Computed Substitutions in a Three-Helix Minibinder Against a TIGR02647 Family Protein

The target is a TIGR02647 family protein from a Parachlamydiaceae bacterium, and the chain shown may be only one domain of it.

Target sequence: MGNKSHTKDEKLMVCLYETALEANDVHAQFSRYDIGGKIGLHPKGIDTICVLLLQANFIKKGDQDKILLTKNGEELVHRLLRE

Starting minibinder sequence: MSVKEELKKLLEDLEEYIEEGSINHKELWNRLIKLAKAVQESGDEKTMELVRDLLIEVYLLARRLRRGKGSEEEDKEEAKEIAKAIKKVLEELS

Co-folded model of the target and the binder:
Amino acid sequence: MGNKSHTKDEKLMVCLYETALEANDVHAQFSRYDIGGKIGLHPKGIDTICVLLLQANFIKKGDQDKILLTKNGEELVHRLLRE
Amino acid sequence: MSVKEELKKLLEDLEEYIEEGSINHKELWNRLIKLAKAVQESGDEKTMELVRDLLIEVYLLARRLRRGKGSEEEDKEEAKEIAKAIKKVLEELS
Repeated sequence: MGNKSHTKDEKLMVCLYETALEANDVHAQFSRYDIGGKIGLHPKGIDTICVLLLQANFIKKGDQDKILLTKNGEELVHRLLRE
Repeated sequence: MSVKEELKKLLEDLEEYIEEGSINHKELWNRLIKLAKAVQESGDEKTMELVRDLLIEVYLLARRLRRGKGSEEEDKEEAKEIAKAIKKVLEELS
């Protein structure tokens, strides 16, 4: 992960973005627990972070437990990766 | 609260920070969330487009304040730029 200086919520968004790129679809939905698990988060931590990111409109809900970046979230990730 | 009212509250907090020298990063985060909620509830994509960069810049400033690694000069200069952007958006919403 190229995000060791990032906070947990930033790591989640970056991981979501990178996973979508690997799937050749930056708008793909993924289980929040799969994404959070990749960066070592427990389910309660994942739930808490997702609430915050949803409230700030950087992610949105997909089907079931899935999430995807909003346009705002994509722009934020681009800024984070340029750091 | 409306998008304009949330923008005015955020502007007031930033101007106080610029003039008085301190701001609580948690309060800035709360302003971010309230603004994002107001814009989403408006259902107006044009309004979201107008504030998208503001949401991102406020997030980044709150992060810098939380981490404490930026200089006060740089943080206040960023706050001034955000305040200018807020004033421009308020003019467009009037």

Every structure and every outcome described here is computed, not measured, so all statements about binding are predictions.

The first design carries Arg52→His + Leu55→Tyr + Tyr59→Trp, all on the binder's third helix. In the starting binder, which is the first incumbent, Arg52 lies against the target's Lys71, Asn72 and Glu75 and hydrogen-bonds to Asn72. Leu55 makes only slight contact with the target's Phe58 and Asn72. Tyr59 hydrogen-bonds to the target's Asp9 and Glu10 and rests on Glu10, Phe58 and Leu76. After these three substitutions, the binder is predicted to hold on to the target far more loosely than the incumbent does, so the starting binder stays. The model no longer places the binder reliably, and there are no new contacts to read. One possible reason is size: tryptophan and tyrosine are both bulkier than the residues they replace, and the space may not admit them. The three changes cannot be separated.

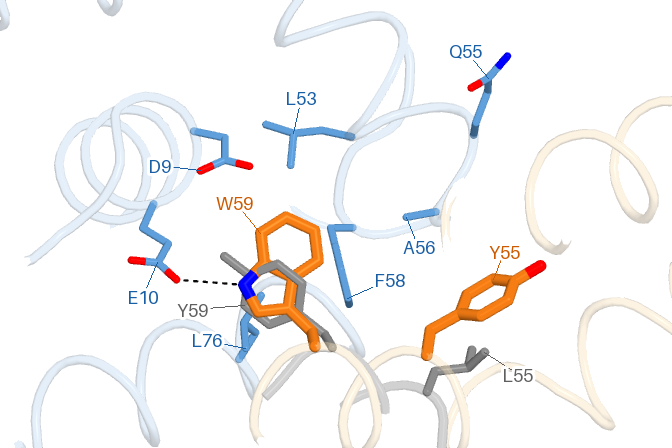
Close-up of Tyr59→Trp and Leu55→Tyr, with the old side chains in gray, the new ones in orange and the target's residues, including Asp9, Glu10, Phe58 and Leu76, in blue. Only one of the repeated predictions is pictured each time, with dashes for its possible hydrogen bonds; the description keeps to bonds found in a majority of the models.

The second design carries Leu55→Pro + Ile56→Leu, again on the third helix. Leu55 has the slight contacts just described, while its neighbor Ile56 packs against the target's Glu75 and Leu76. In comparison to the incumbent, the binder carrying this pair shows a predicted loss of affinity for the target, and it is not carried forward. Pro55 grazes the target's Ala56 and Phe58. Leu56 keeps Glu75 and Leu76 and adds Phe58, and two other binder residues gain contacts: Leu60 with Arg79 and Arg63 with Leu80. Against this, the side chain of Arg52 loses its contacts with Lys71 and Asn72, leaving a hydrogen bond from its backbone to Asn72. The loss of those polar side-chain contacts may outweigh the added nonpolar ones.

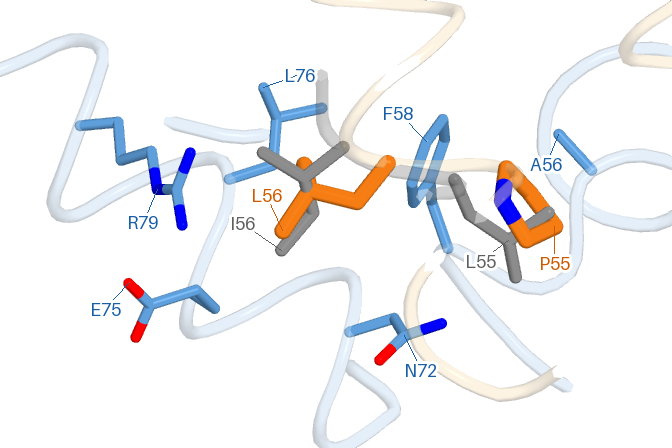
Close-up of Ile56→Leu and Leu55→Pro beside the target's Ala56, Phe58, Asn72, Glu75, Leu76 and Arg79.

The third design carries Ile56→Phe + Tyr59→Asn. Ile56 sits against the target's Glu75 and Leu76, and Tyr59 makes its hydrogen bonds to Asp9 and Glu10 as well as its contacts with Glu10, Phe58 and Leu76. Ile56→Phe + Tyr59→Asn probably impairs binding severely, and the incumbent is unchanged. No dependable placement is predicted, so the new side chains have no contacts to report. Asparagine is smaller than tyrosine and has no aromatic ring, so it may not cover Phe58 and Leu76, but the larger Phe56 could equally be at fault.

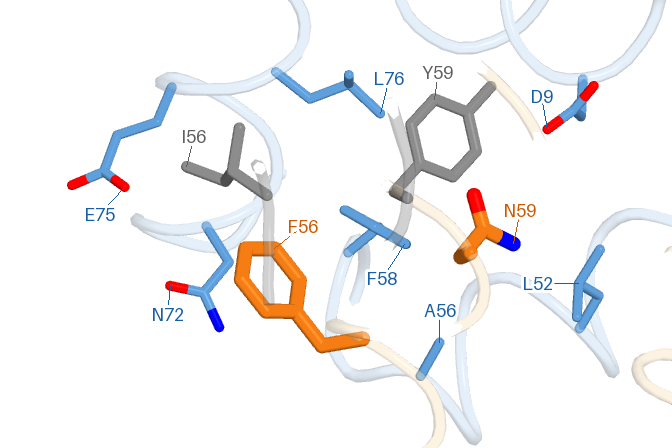
Close-up of Tyr59→Asn and Ile56→Phe, drawn with the target's Asp9, Leu52, Ala56, Phe58, Asn72, Glu75 and Leu76.

The fourth design carries Lys37→Arg + Leu55→Phe + Tyr59→Gln. Lys37, on the second helix, has no steady contact with the target. Leu55 touches Phe58 and Asn72 slightly, and Tyr59 has the polar and nonpolar contacts already listed. After these substitutions, the binder is predicted to hold on to the target much more loosely than the incumbent does, and the incumbent stays. Once more the predicted placement is too uncertain to read contacts from. Glutamine is polar and lacks an aromatic ring, which may suit Phe58 and Leu76 poorly. Nothing here isolates it from the larger side chain at position 55.

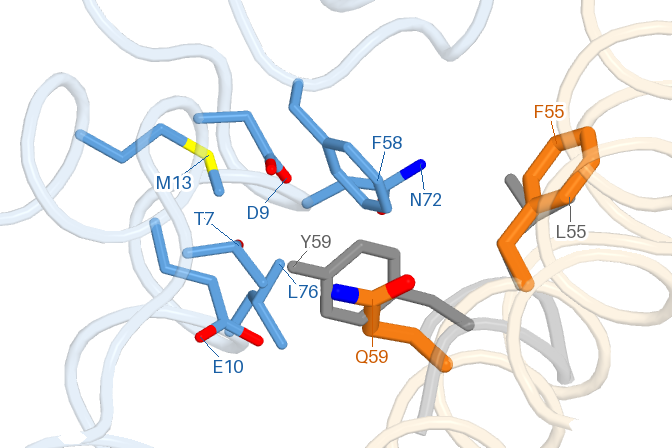
Close-up of Tyr59→Gln and Leu55→Phe near the target's Thr7, Asp9, Glu10, Met13, Phe58, Asn72 and Leu76.

The fifth design carries Leu32→Val + Arg52→Pro + Leu55→Phe. Leu32, on the second helix, has no steady target contact in the incumbent. Arg52 touches Lys71, Asn72 and Glu75 and hydrogen-bonds to Asn72, and Leu55 only grazes the target. In comparison to the incumbent, the binder carrying these three changes shows a large predicted loss of affinity for the target, and it is set aside. The model gives no trustworthy pose. Proline has neither the charge nor the hydrogen-bonding side chain of arginine, so it could not replace Arg52's polar contacts. Phe55 may contribute too, since it is also present in the fourth design.

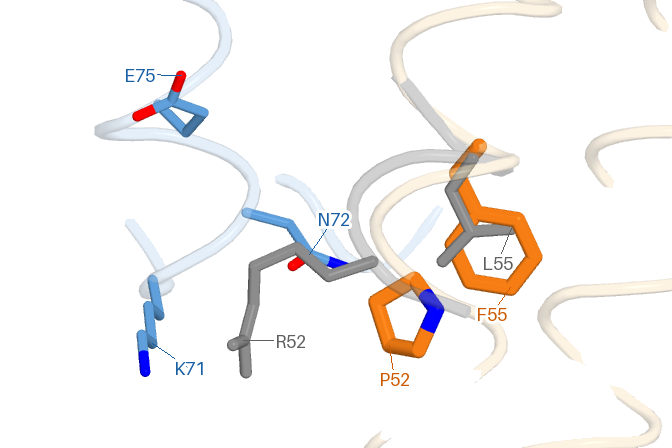
Close-up of Arg52→Pro and Leu55→Phe beside the target's Lys71, Asn72 and Glu75.

The sixth design carries Glu57→Asp + Leu60→Ala on the third helix. Glu57 forms a salt bridge with the target's Arg79, and Leu60 packs on Leu76. Glu57→Asp + Leu60→Ala probably impairs binding, and the incumbent remains. Asp57 keeps the salt bridge with Arg79, and the binder's Asp53 adds another to the same residue. Ile56 gains Phe58, but Tyr59 loses its hydrogen bond to Glu10 and Ala60 has no steady contact. Alanine is likely too small to reach Leu76 as leucine did.

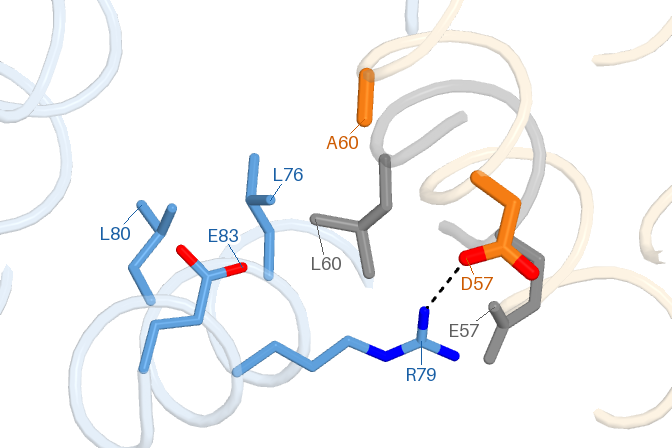
Close-up of Leu60→Ala and Glu57→Asp with the target's Leu76, Arg79, Leu80 and Glu83.

The seventh design carries Ile33→Val + Gln40→Glu, both on the second helix. Ile33 packs on the target's Gln55, and Gln40 lightly touches Asn57. After this pair of substitutions, the binder is predicted to hold on to the target more tightly than the incumbent does, and it becomes the new incumbent. Val33 still packs on Gln55, so the smaller side chain keeps its partner. Glu40 now hydrogen-bonds to Asn57, a polar pairing that may account for some of the gain.

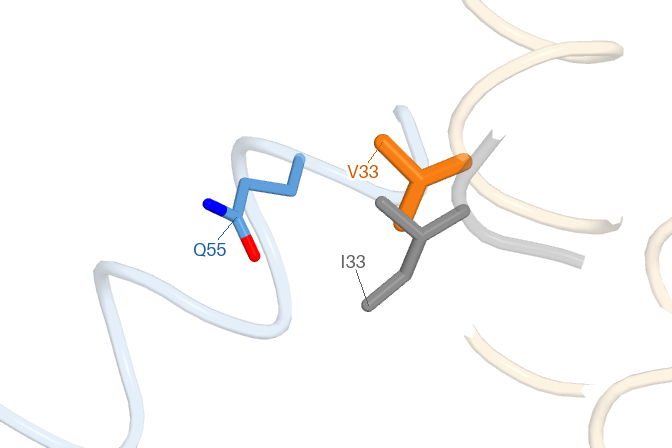
Close-up of Ile33→Val against the target's Gln55.

The eighth design adds Trp29→Asn + Tyr59→Phe. Trp29, on the second helix, packs on the target's Leu52 and Ala56. Tyr59 is hydrogen-bonded to Asp9 and Glu10 and packed on Glu10, Phe58 and Leu76. In comparison to the incumbent, the binder carrying both changes shows a predicted gain in affinity for the target, and it takes over as the incumbent. Asn29 keeps only Leu52. Phe59 gives up the hydrogen bonds and the contact with Glu10, but now packs on Leu53, Phe58 and Leu76. Elsewhere, Arg52 packs on Glu75 and Leu60 on Arg79. A plausible reason is that a nonpolar ring suits these nonpolar neighbors, although the change at position 29 could also matter.

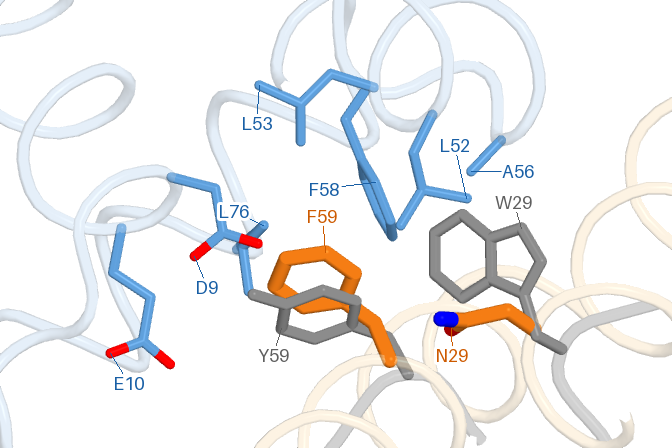
Close-up of Tyr59→Phe and Trp29→Asn around the target's Asp9, Glu10, Leu52, Leu53, Ala56, Phe58 and Leu76.

The ninth design carries Phe59→His + Arg67→Thr. Phe59 packs on Leu53, Phe58 and Leu76. Arg67, farther along the third helix, uses its side chain to hydrogen-bond to the backbone of the target's Ser5 and also packs on Thr7. Phe59→His + Arg67→Thr probably makes no real difference to binding, and the incumbent is kept. His59 hydrogen-bonds to Glu10 and packs on Glu10, Phe58 and Leu76, while Thr67 only brushes Thr7. Asn29 loses Leu52 and Ile56 loses Phe58. The polar contact gained at Glu10 may roughly offset what is lost.

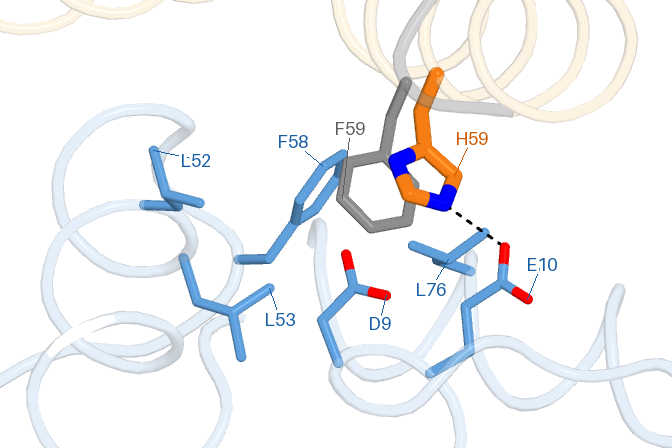
Close-up of Phe59→His with the target's Asp9, Glu10, Leu52, Leu53, Phe58 and Leu76.

The tenth design carries Ser22→Ala + Arg63→Lys + Arg67→His. Ser22 lies in a loop without steady target contact. Arg63, on the third helix, packs on Thr7 and Glu10 and forms a salt bridge with Glu10. Arg67 has the contacts with Ser5 and Thr7 described above. After these substitutions, the binder is predicted to hold on to the target more tightly than the incumbent does, and it becomes the incumbent. Lys63 forms salt bridges with both Asp9 and Glu10 and hydrogen-bonds to Thr7. His67 barely meets Thr7, Ala22 still touches nothing steadily, and Phe59 gains Leu52. The positive charge of Lys63 facing two acidic residues is a likely contributor.

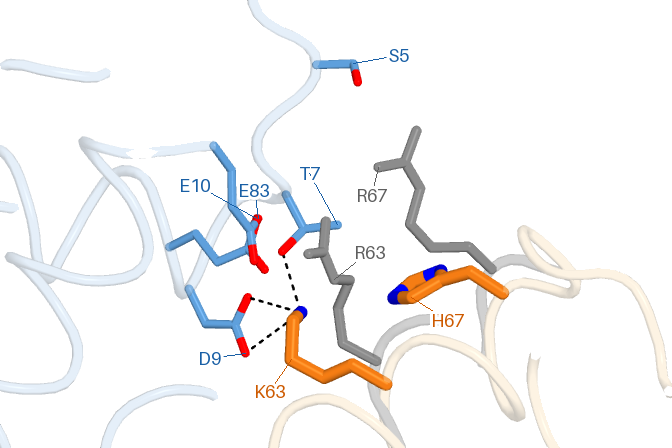
Close-up of Arg63→Lys and Arg67→His beside the target's Ser5, Thr7, Asp9, Glu10 and Glu83.

The eleventh design carries Ala36→Gly + Glu40→Thr + Phe59→Leu. Ala36, on the second helix, packs on the target's Ala56. Glu40 now only grazes Asn57, its earlier hydrogen bond no longer being present in the incumbent. Phe59 packs on Leu52, Leu53, Phe58 and Leu76. In comparison to the incumbent, the binder carrying these changes shows a predicted loss of affinity for the target, and the incumbent stands. Gly36 has only slight contacts, and Thr40 hydrogen-bonds to Asn57. Leu59 keeps Phe58 and Leu76 but loses Leu52 and Leu53. Lys37 gains contact with Gln55, including a backbone-to-backbone hydrogen bond, and Asp53 gains a salt bridge with Arg79. The smaller side chains at 36 and 59 may leave too little nonpolar contact.

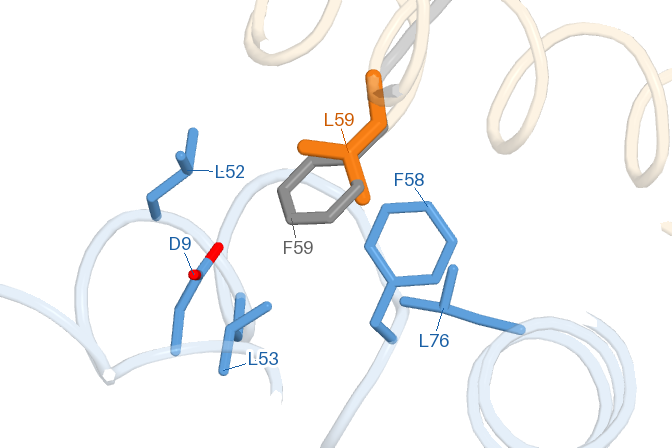
Close-up of Phe59→Leu near the target's Asp9, Leu52, Leu53, Phe58 and Leu76.

The twelfth design carries Val33→Tyr + Met48→Asn. Val33 packs on Gln55, and Met48, on the third helix, lightly touches Asn57 and Asn72. Val33→Tyr + Met48→Asn probably impairs binding, and the incumbent is retained. Yet Tyr33 reaches Leu52, Gln55 and Ala56, Asn48 hydrogen-bonds to Asn72, and Ile56 gains Arg79. The only listed loss is Leu55's contact with Phe58. The contacts do not explain this result well.

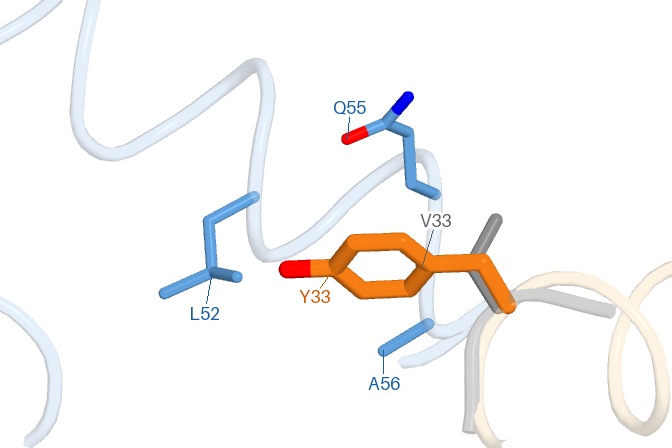
Close-up of Val33→Tyr with the target's Leu52, Gln55 and Ala56.

The thirteenth design carries Glu40→Thr + Phe59→Ile. Glu40 grazes Asn57, and Phe59 covers Leu52, Leu53, Phe58 and Leu76. After this pair of substitutions, the binder is predicted to hold on to the target far more loosely than the incumbent does, and it is dropped. No reliable pose remains to show new contacts. Isoleucine is nonpolar but lacks the aromatic ring, which may be what this spot misses.

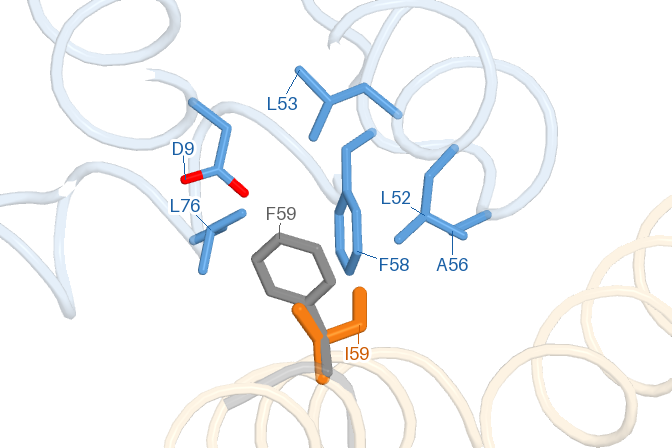
Close-up of Phe59→Ile, with the variant laid onto the earlier design's pose, beside the target's Asp9, Leu52, Leu53, Ala56, Phe58 and Leu76.

The fourteenth design carries Leu32→Glu + Met48→Leu. Leu32 now packs on the target's Ala56, and Met48 lightly touches Asn57 and Asn72. In comparison to the incumbent, the binder carrying this pair shows a large predicted loss of affinity for the target, and the incumbent stays. Glu32 still packs on Ala56, and Leu48 grazes Asn72. Asp53 gains a salt bridge with Arg79, Ile56 gains Arg79 and Phe59 gains Ala56. However, Ala36 loses Ala56, Arg52 loses Lys71 and Leu55 loses Phe58. A charged side chain against nonpolar Ala56 is a likely problem.

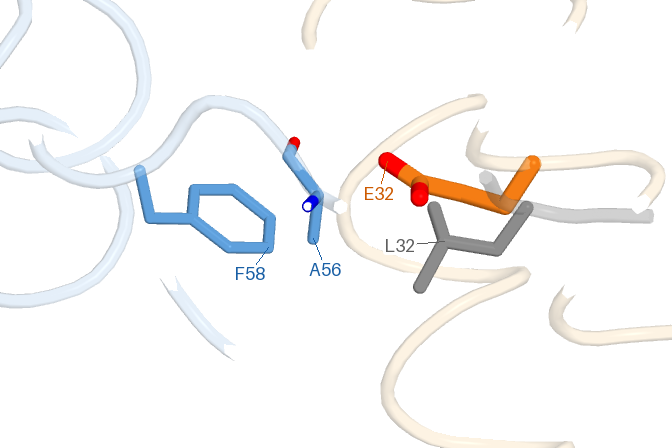
Close-up of Leu32→Glu by the target's Ala56 and Phe58.

The fifteenth design carries Met48→Leu + Leu55→Ile. Met48 has its light contacts with Asn57 and Asn72, and Leu55 packs on Phe58. Met48→Leu + Leu55→Ile probably impairs binding, and the incumbent is unchanged. Ile55 still packs on Phe58, Leu48 touches only Asn72, and Arg52 loses Lys71. These small differences offer no clear explanation.

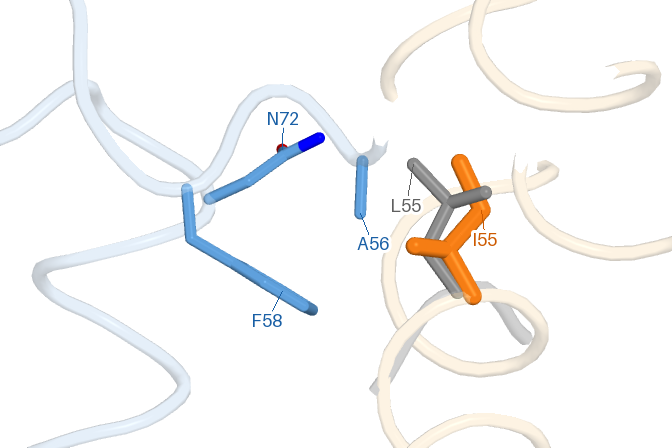
Close-up of Leu55→Ile with the target's Ala56, Phe58 and Asn72.

The sixteenth design carries Phe59→Tyr + Lys63→Arg. Phe59 packs on Leu52, Leu53, Phe58 and Leu76. Lys63 hydrogen-bonds to Thr7 and forms salt bridges with Asp9 and Glu10. After these two substitutions, the binder is predicted to hold on to the target more loosely than the incumbent does, and it is not adopted. Tyr59 hydrogen-bonds to Asp9 and keeps its nonpolar partners except Leu52. Arg63 pairs with Glu10 and Glu83 but loses Asp9 and Thr7. Asp53 is no longer close to the like-charged Glu75, which should help if anything. The lost contacts with Leu52, Thr7 and Asp9 may cost more than the new ones return.

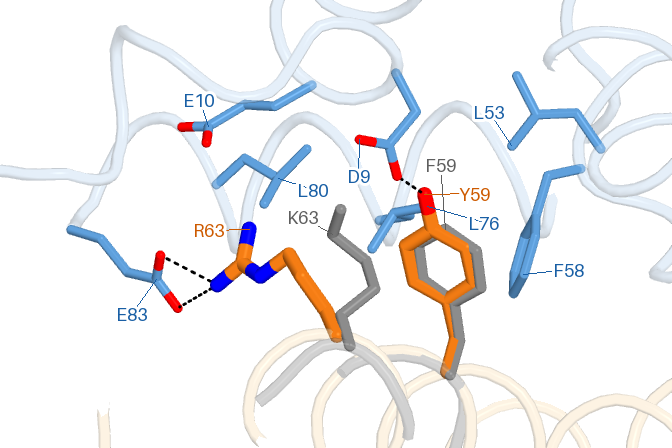
Close-up of Phe59→Tyr and Lys63→Arg among the target's Asp9, Glu10, Leu53, Phe58, Leu76, Leu80 and Glu83.

The best design overall is therefore the tenth. It differs from the starting binder by Ser22→Ala + Trp29→Asn + Ile33→Val + Gln40→Glu + Tyr59→Phe + Arg63→Lys + Arg67→His, and it is predicted to bind far more tightly than the start.

Final minibinder sequence: MSVKEELKKLLEDLEEYIEEGAINHKELNNRLVKLAKAVEESGDEKTMELVRDLLIEVFLLAKRLRHGKGSEEEDKEEAKEIAKAIKKVLEELS

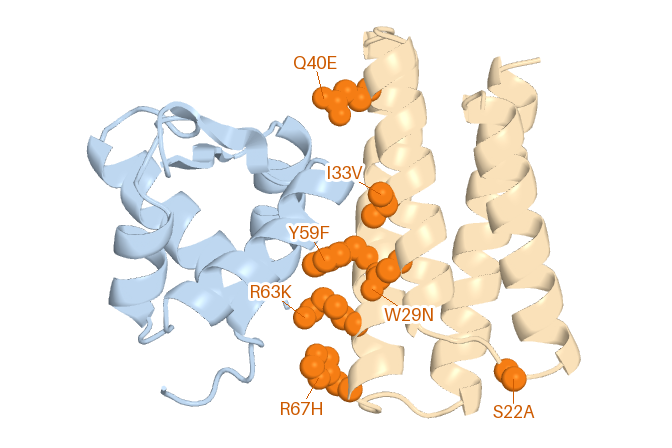
The whole final complex, with the target in pale blue, the binder in pale orange and the side chains that differ from the start shown as orange spheres.

What the predictions favor is a third helix that covers the target's nonpolar patch and answers the charges around it. Position 59 is the center of that patch, against Leu52, Leu53, Phe58 and Leu76, and a phenylalanine there appears in the best design. Histidine comes out about equal in its pairing, tyrosine and leucine appear in weaker designs, and tryptophan, asparagine, glutamine and isoleucine appear in much weaker ones. Beside it, the predictions favor keeping Leu55, Ile56 and Leu60, since every design that changes one of them fares worse.

Around the patch, charge matters. Position 63 wants a positive side chain facing Asp9 and Glu10, with lysine in the best design. Arg52 suits Asn72 and Glu75, and Glu57 pairs with Arg79. On the second helix, small nonpolar side chains at 33 and 36 and a leucine at 32 fit beside Gln55 and Ala56. A negative charge at 32 is best avoided, and extra bulk at 33 brings more contacts without a predicted gain. Trp29 and Arg67 appear dispensable in the combinations tried.

Every design changes at least two residues, so these preferences for single positions remain tentative. Contacts alone are also an imperfect guide, as the twelfth design shows.